Student: The target is the aldehyde-activating protein from Emcibacteraceae.

Its sequence is: MTNFTGSCMCGKASYHADTEALFTAHCHCQNCRKSSTTGHGSLILLPADALTVTGDLSRYSWTADSGHKITKHFCGTCGCLVYQENDALPEGRGIAVNLLDDPEVFAAQMVVYSSRALSWDQPATGIPAFPEMPPIPGA

The starting minibinder is: DEEERRRRYRRRLVNIAKKLMERFIEKLRERAGNGGLSEDERKAVRAMERLFKRMMRNIERFDEEVLTMVIATLYFMNQV

A model of the two together, with the target as the first chain:
């Protein structure tokens, strides 16, 4: 059981959960780079029913190549990304790790799309890294 | 206690992985049925469907690391 609490820059939006994460990762794909506004995104995926979000959030949605809708939720006042949804898994929520009150609670289990990393933001070392998505077991 | 907590966590991973695989199989069937795929693409779709059906039959035997990888793979397939 891990406690995840975080708030945006202005304090008007926050999240809270007491749960085990479904997974944690860094992702260097272009959508994650744009959404995080740096060279990779960092994600803790939580069960949706374990996450409480407080505050007035704005949202923006886009369609992934798969046809699934991705929605980012951000503070309408300060613009901080708070969490993301992916309609491929409506039971999950990806919280923005940079908002964590204790950022050291985050530990990535893997790096995905590492082949798409930019020269100025190299993939993390010491954890499994996959050029694209991780392999499907038995494939 | 710790053992009960781990059991609930594992059950959650299994349920999420099952839902992801079921939804993926459903999408594969829709694409195969609607046409617009090459023969090679249709063959790949059928192969993937068979793989996921085998995984679904055996999912209760997967350890947590494998379950985590399945969930992450299917999640990130739909992120780009």
């Amino acid at each position: 059981m891990t406690n995840f609490t975080g708030s945006c820059m202005c304090g008007k939006a926050s999240y809270h959960a007491d749960t085990e994460a479904l997974f944690t990762a860094h992702c260097h794909c272009q959508n994650c780079r744009k959404s995080s506004t740096t060279g990779h995104g960092s994600l803790i995926l939580l069960p949706a029913d374990a996450l409480t979000v407080t505050g007035d959030l704005s949202r923006y949605s886009w369609t992934a190549d798969s046809g699934h809708k991705i929605t980012k939720h951000f503070c309408g006042t300060c613009g901080c990304l708070v969490y993301q949804e992916n309609d491929a898994l409506p039971e999950g929520r990806g919280i923005a790790v940079n908002l964590l009150d204790d950022p050291e609670v985050f530990a990535a289990q893997m790096v995905v799309y590492s082949s798409r990393a930019l020269s100025w933001d190299q993939p993390a070392t010491g954890i499994p890294a996959f050029p694209e998505m991780p392999p499907i077991p038995g494939a | 206690d710790e053992e009960e907590r781990r059991r609930r966590y594992r059950r959650r991973l299994v349920n999420i992985a099952k839902k992801l695989m079921e939804r993926f199989i459903e999408k594969l069937r829709e694409r195969a049925g609607n046409g617009g795929l090459s023969e090679d693409e249709r063959k790949a779709v059928r192969a993937m469907e068979r793989l996921f059906k085998r995984m679904m039959r055996n999912i209760e035997r997967f350890d947590e690391e494998v379950l985590t990888m399945v969930i992450a793979t299917l999640y990130f397939m739909n992120q780009v």

Tutor: All structures and binding effects here are predictions from modelled interfaces, not measurements.

Student: What does N15->R + Q79->K do to the binder?

Tutor: It is a predicted loss, so the starting design remains our template. Position 15 has no steady target contact either way. Binder Q79 hydrogen-bonds to target N86 and, through its backbone, N31; the longer lysine gives these up to bond with target Q84 and rest against I70.

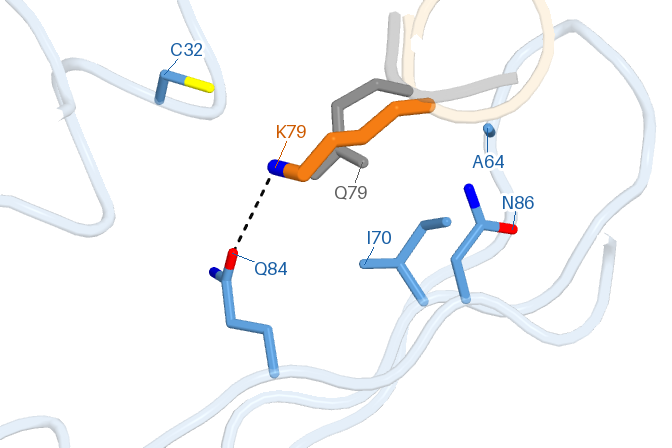
Q79->K is shown with the old side chain gray, the new one orange, and target residues including I70, Q84 and N86 blue. In every panel, a dashed line is a polar contact in that particular model; the text goes by what most predictions agree on, which may be fewer bonds.

Student: And I16->W + F52->V + M69->L + N78->Q?

Tutor: That variant is expected to reduce affinity greatly. Tryptophan touches more of the target, but the smaller valine loses target I136, leucine trades target F130 for M110, and position 78 loses its backbone hydrogen bond to target N86. No single mutation can be blamed.

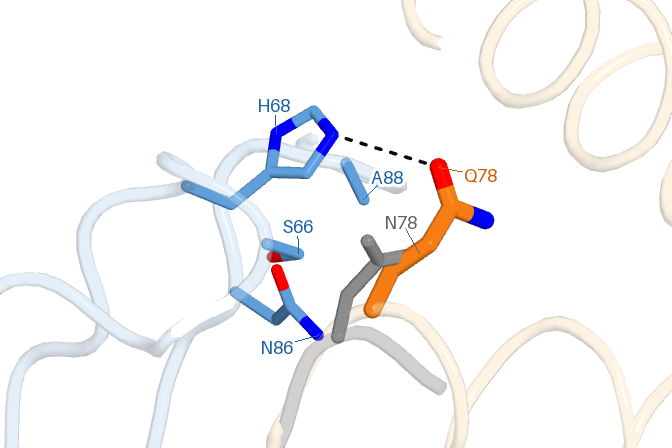
N78->Q is shown beside target S66, H68, N86 and A88.

Student: What about R5->P + T73->A?

Tutor: Predicted binding is essentially unchanged, and the template stays. Proline loses target M1, while alanine keeps target P134 but drops the hydrogen bond to its backbone and the packing with M133 and I136. Those contacts seem dispensable.

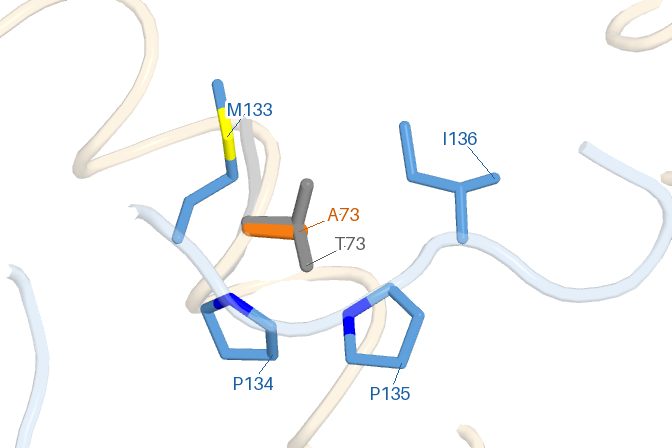
T73->A appears alongside target M133 through I136.

Student: How does K19->R + T68->V + A72->M + F76->Y fare?

Tutor: It is computed to be strongly unfavorable. Arginine preserves the salt bridge to target E91, methionine keeps alanine's partners, and valine only grazes target F23. Binder F76 sits among target F23, A25, C27, L43 and V112; tyrosine loses L43 and a backbone hydrogen bond to target Y113. Its hydroxyl may suit this nonpolar pocket poorly.

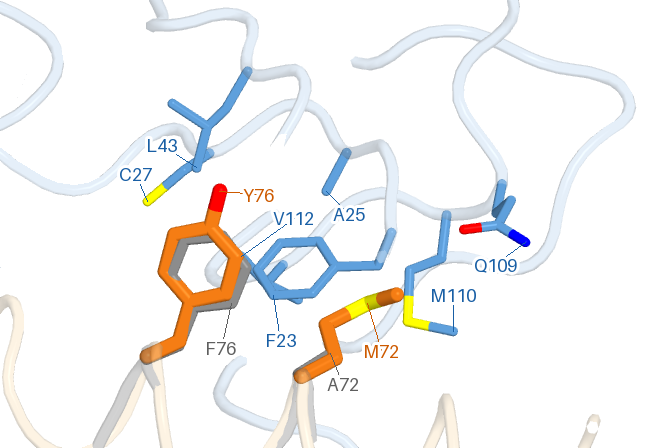
F76->Y + A72->M is drawn with target F23, L43, M110 and V112.

Student: What happens with R23->F + Y75->F?

Tutor: The model makes it far less likely to bind. Binder position 23 loses its salt bridge to target E91. Without its hydroxyl, the ring at 75 stays against target F23 and L45 and gains L43, but leaves N86 and L89. Either lost polar group could matter.

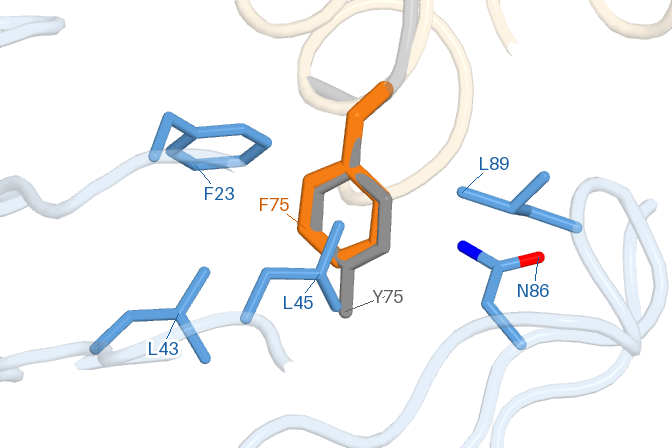
Y75->F is shown among target F23, L43, L45, N86 and L89.

Student: And R5->L + L51->I + V66->T + Y75->Q?

Tutor: This is a poorer predicted binder. Glutamine retains only target F23 of tyrosine's partners, suggesting that a flexible amide cannot replace a broad ring. Isoleucine also loses target I136, so the cost may be shared.

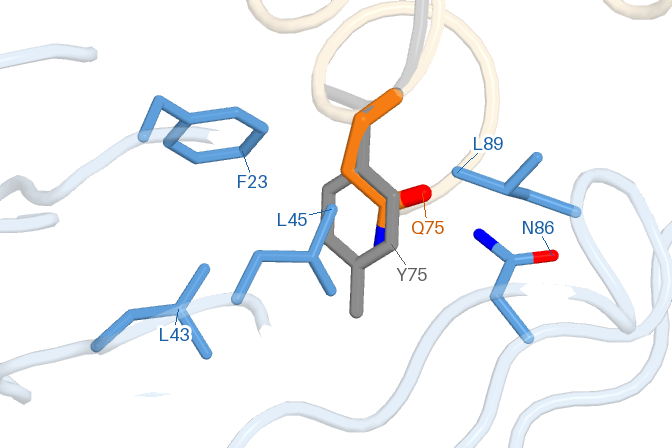
Y75->Q appears with target F23, L45, N86 and L89.

Student: What about R5->V + L13->F?

Tutor: Affinity is expected to fall. Valine loses target M1, and phenylalanine reaches only target L22, as leucine does. Binder Y9 also loses its hydrogen bond to the backbone of target A21, perhaps displaced by the ring one helical turn away.

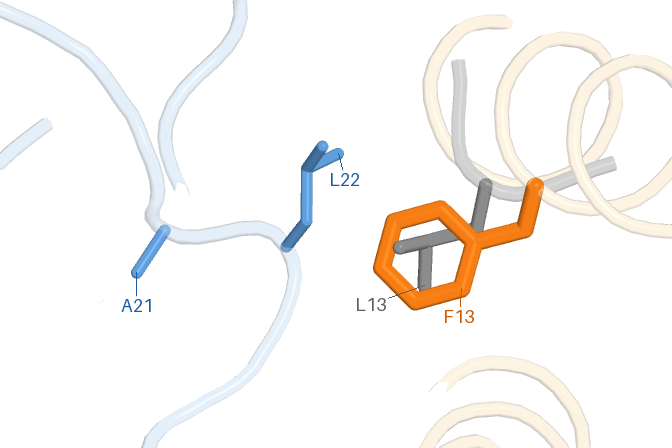
L13->F is drawn beside target A21 and L22.

Student: And R5->L + L13->Y?

Tutor: That too is computed to be unfavorable. Tyrosine keeps target L22 and hydrogen-bonds to the A21 backbone, but binder Y9 loses that same bond. Since the proline variant tolerates losing R5, aromatic bulk at 13 is the likelier problem in both cases.

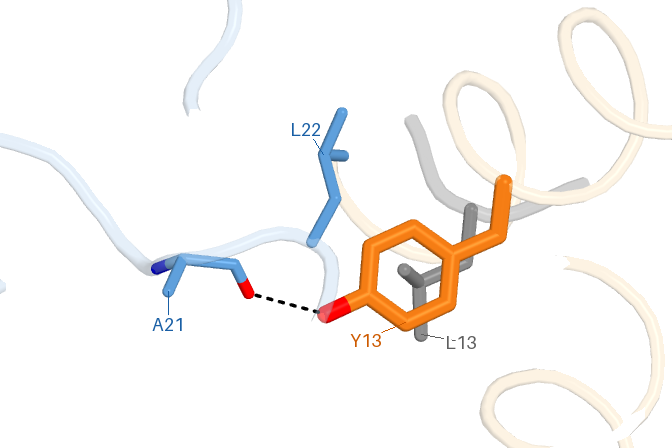
L13->Y is shown with target A21 and L22.

Student: How about R12->L + K19->A + L51->Y + V80->H?

Tutor: It gives a predicted loss. Histidine keeps valine's contacts, and tyrosine adds hydrogen bonds to the target backbone at I136 and P137. However, the hydrogen bond from binder R12 to target T19 and the salt bridge from K19 to target E91 disappear, possibly outweighing those additions.

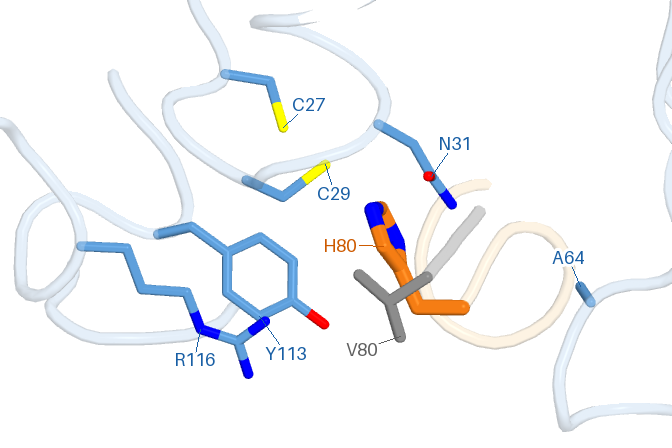
V80->H appears near target C29, Y113 and R116.

Student: What does R5->N + V66->L + A72->F + Q79->K do?

Tutor: It makes a much poorer predicted binder. Lysine again forfeits glutamine's hydrogen bonds. Phenylalanine meets target F23 and M110 just as alanine does, while binder T68 and M69 lose target F23 and F130 respectively, which may reflect crowding.

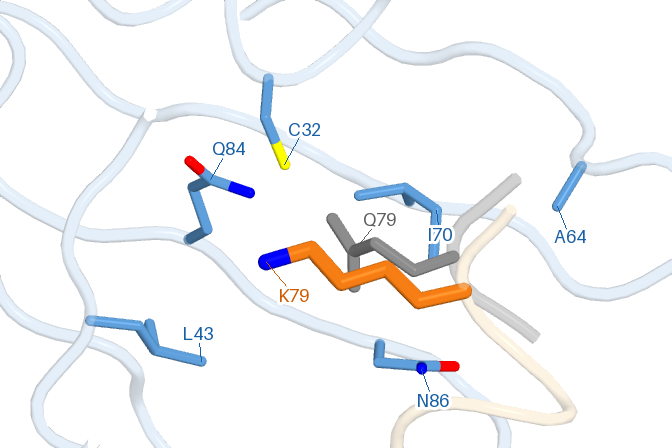
Q79->K is drawn among target C32, A64, I70, Q84 and N86.

Student: And V70->I + M77->Y + N78->F + V80->Q?

Tutor: This is a predicted gain and becomes the template. Phenylalanine lays a ring against target H68 and A88. Glutamine keeps valine's contacts and adds hydrogen bonds to target R116 and the S66 backbone. Both plausibly help, though neither is isolated. Tyrosine retains target M133, and isoleucine loses target P137.

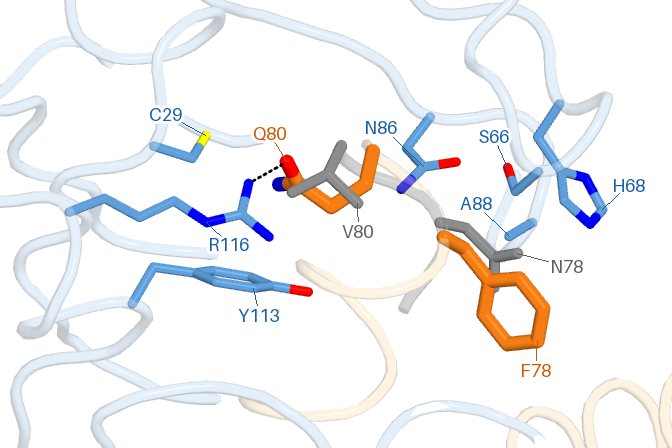
V80->Q + N78->F is shown with target S66, H68, A88, Y113 and R116.

Student: What about F76->Y + Q80->Y?

Tutor: Expected affinity drops sharply. Position 80 keeps its hydrogen bond to target R116 but loses the one to S66. Tyrosine at 76 loses target C32, L43 and Y113, again suggesting that this pocket disfavors the hydroxyl.

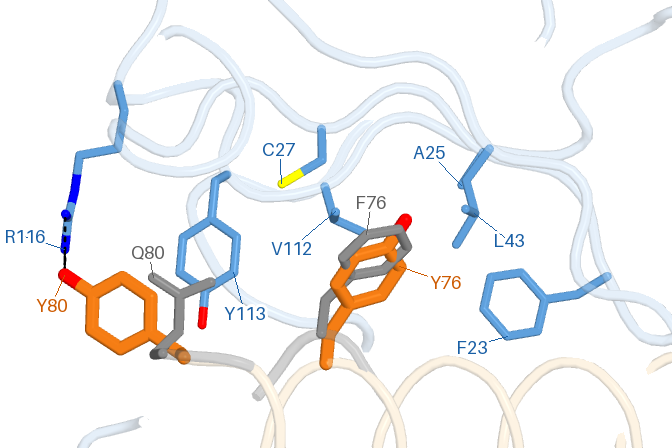
F76->Y + Q80->Y appears with target F23, L43, Y113 and R116.

Student: And F76->R + Q80->R?

Tutor: By the model, binding is far less likely. Arginine at 76 merely skims the pocket, as expected for a charge that is costly to bury. Arginine at 80 loses packing with target C29 and Y113 and sits near the likewise positive R116.

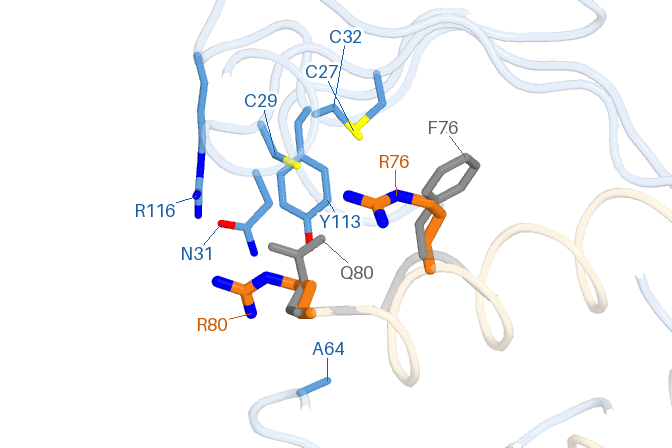
Q80->R + F76->R is drawn near target C27, C29, C32 and R116.

Student: How does R12->I + Y75->R + Q79->N + Q80->Y fare?

Tutor: It is a large predicted loss. The model finds no reliable bound arrangement, so contacts cannot explain it. Removing the template's Y75 packing, or the salt bridge from binder R12 to target D49, might contribute.

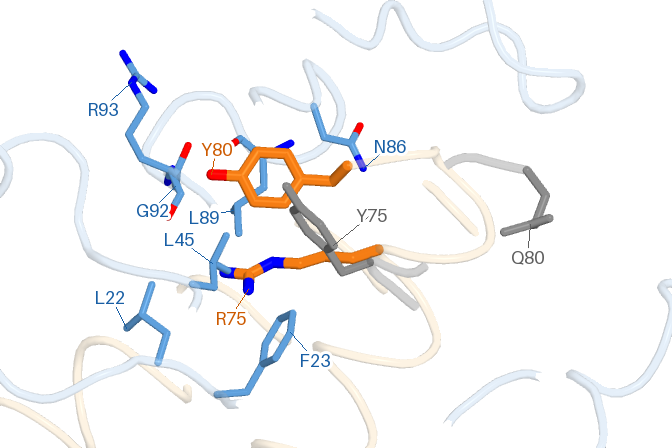
Q80->Y + Y75->R is laid onto the template's pose, near target F23, L45, N86 and L89.

Student: What about E41->G + F76->L + Y77->F + Q79->K?

Tutor: The combination is computed to be highly unfavorable. Leucine keeps target F23 and V112 but misses much of the pocket, including C27 and L43, so hydrophobicity alone may not suffice. Phenylalanine at 77 scarcely reaches target M133, lysine loses target N31 and I70, and glycine could destabilize the binder's second helix.

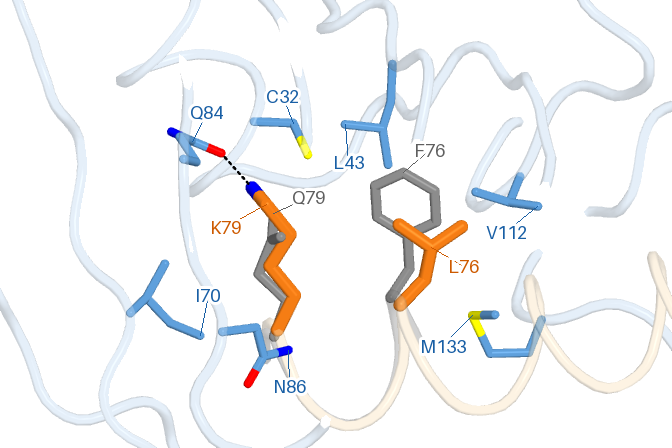
F76->L + Q79->K is shown with target L43, I70, Q84, V112 and M133.

Student: And I16->D + T68->R?

Tutor: This pair is expected to enhance affinity and is carried into the template. Where threonine only brushes the surface, arginine's long chain lies against target L22 and F23. Aspartate keeps target L89 but loses L22, and binder R12 switches from target D49 to the E91 backbone. The added packing is a plausible cause, but the mutations are not separated.

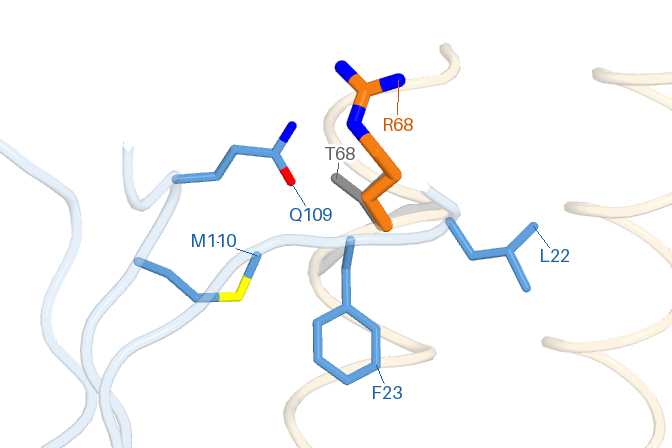
T68->R appears beside target L22, F23, Q109 and M110.

Student: What happens with Y9->R + F76->H?

Tutor: The predicted loss is large. Arginine gains a salt bridge to target E20 but loses the hydrogen bond to A21. The smaller, more polar histidine loses target C32 and L43, consistent with a pocket that prefers phenylalanine.

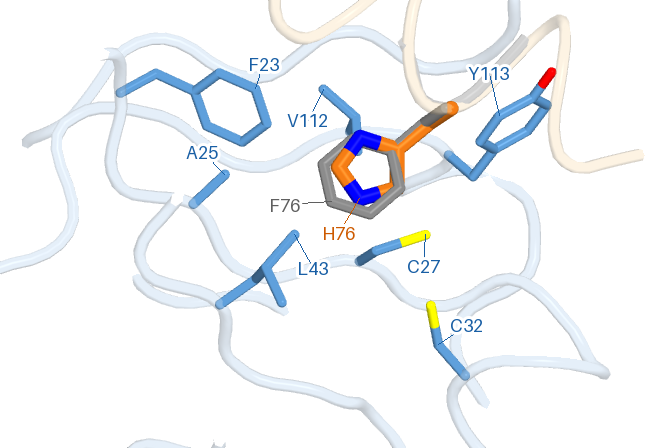
F76->H is drawn among target F23, C27, C32, L43 and V112.

Student: Which design comes out best overall?

Tutor: The one carrying I16->D + T68->R + V70->I + M77->Y + N78->F + V80->Q. It is a far better predicted binder than the start, with a confidently modelled interface.

Its sequence is: DEEERRRRYRRRLVNDAKKLMERFIEKLRERAGNGGLSEDERKAVRAMERLFKRMMRNIERFDEEVLRMIIATLYFYFQQ

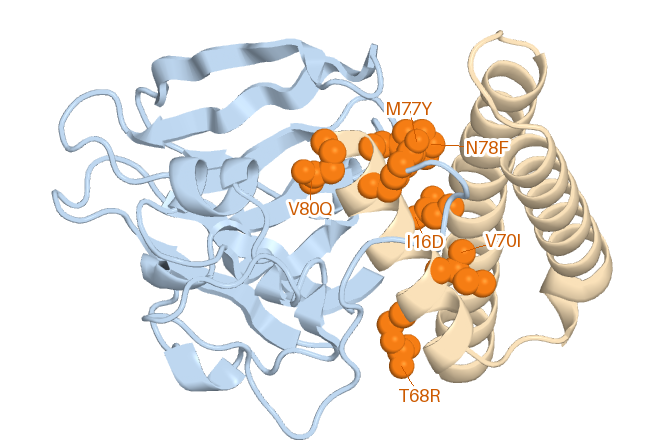
The final complex shows the target pale blue and the binder pale orange, with side chains that differ from the start as orange spheres.

Student: So what does this target want from a binder?

Tutor: The predictions favor an interface carried by the binder's third helix, with phenylalanine at 76 in the nonpolar pocket and tyrosine at 75 spanning target F23, L45, N86 and L89. Every variant replacing either fares worse, though always alongside other mutations. Around them, the favored combination has a long arginine at 68, a small alanine at 72, aromatics at 77 and 78, and hydrogen-bonding glutamines at 79 and 80. On the first helix, it keeps leucine at 13 against target L22 and a positive charge at 19 for target E91.

The predictions argue against aromatic bulk at binder position 13, lysine at 79, added polarity at 76, and positive charge beside target R116. New contacts at the edge do not appear to make up for a poorly filled central pocket.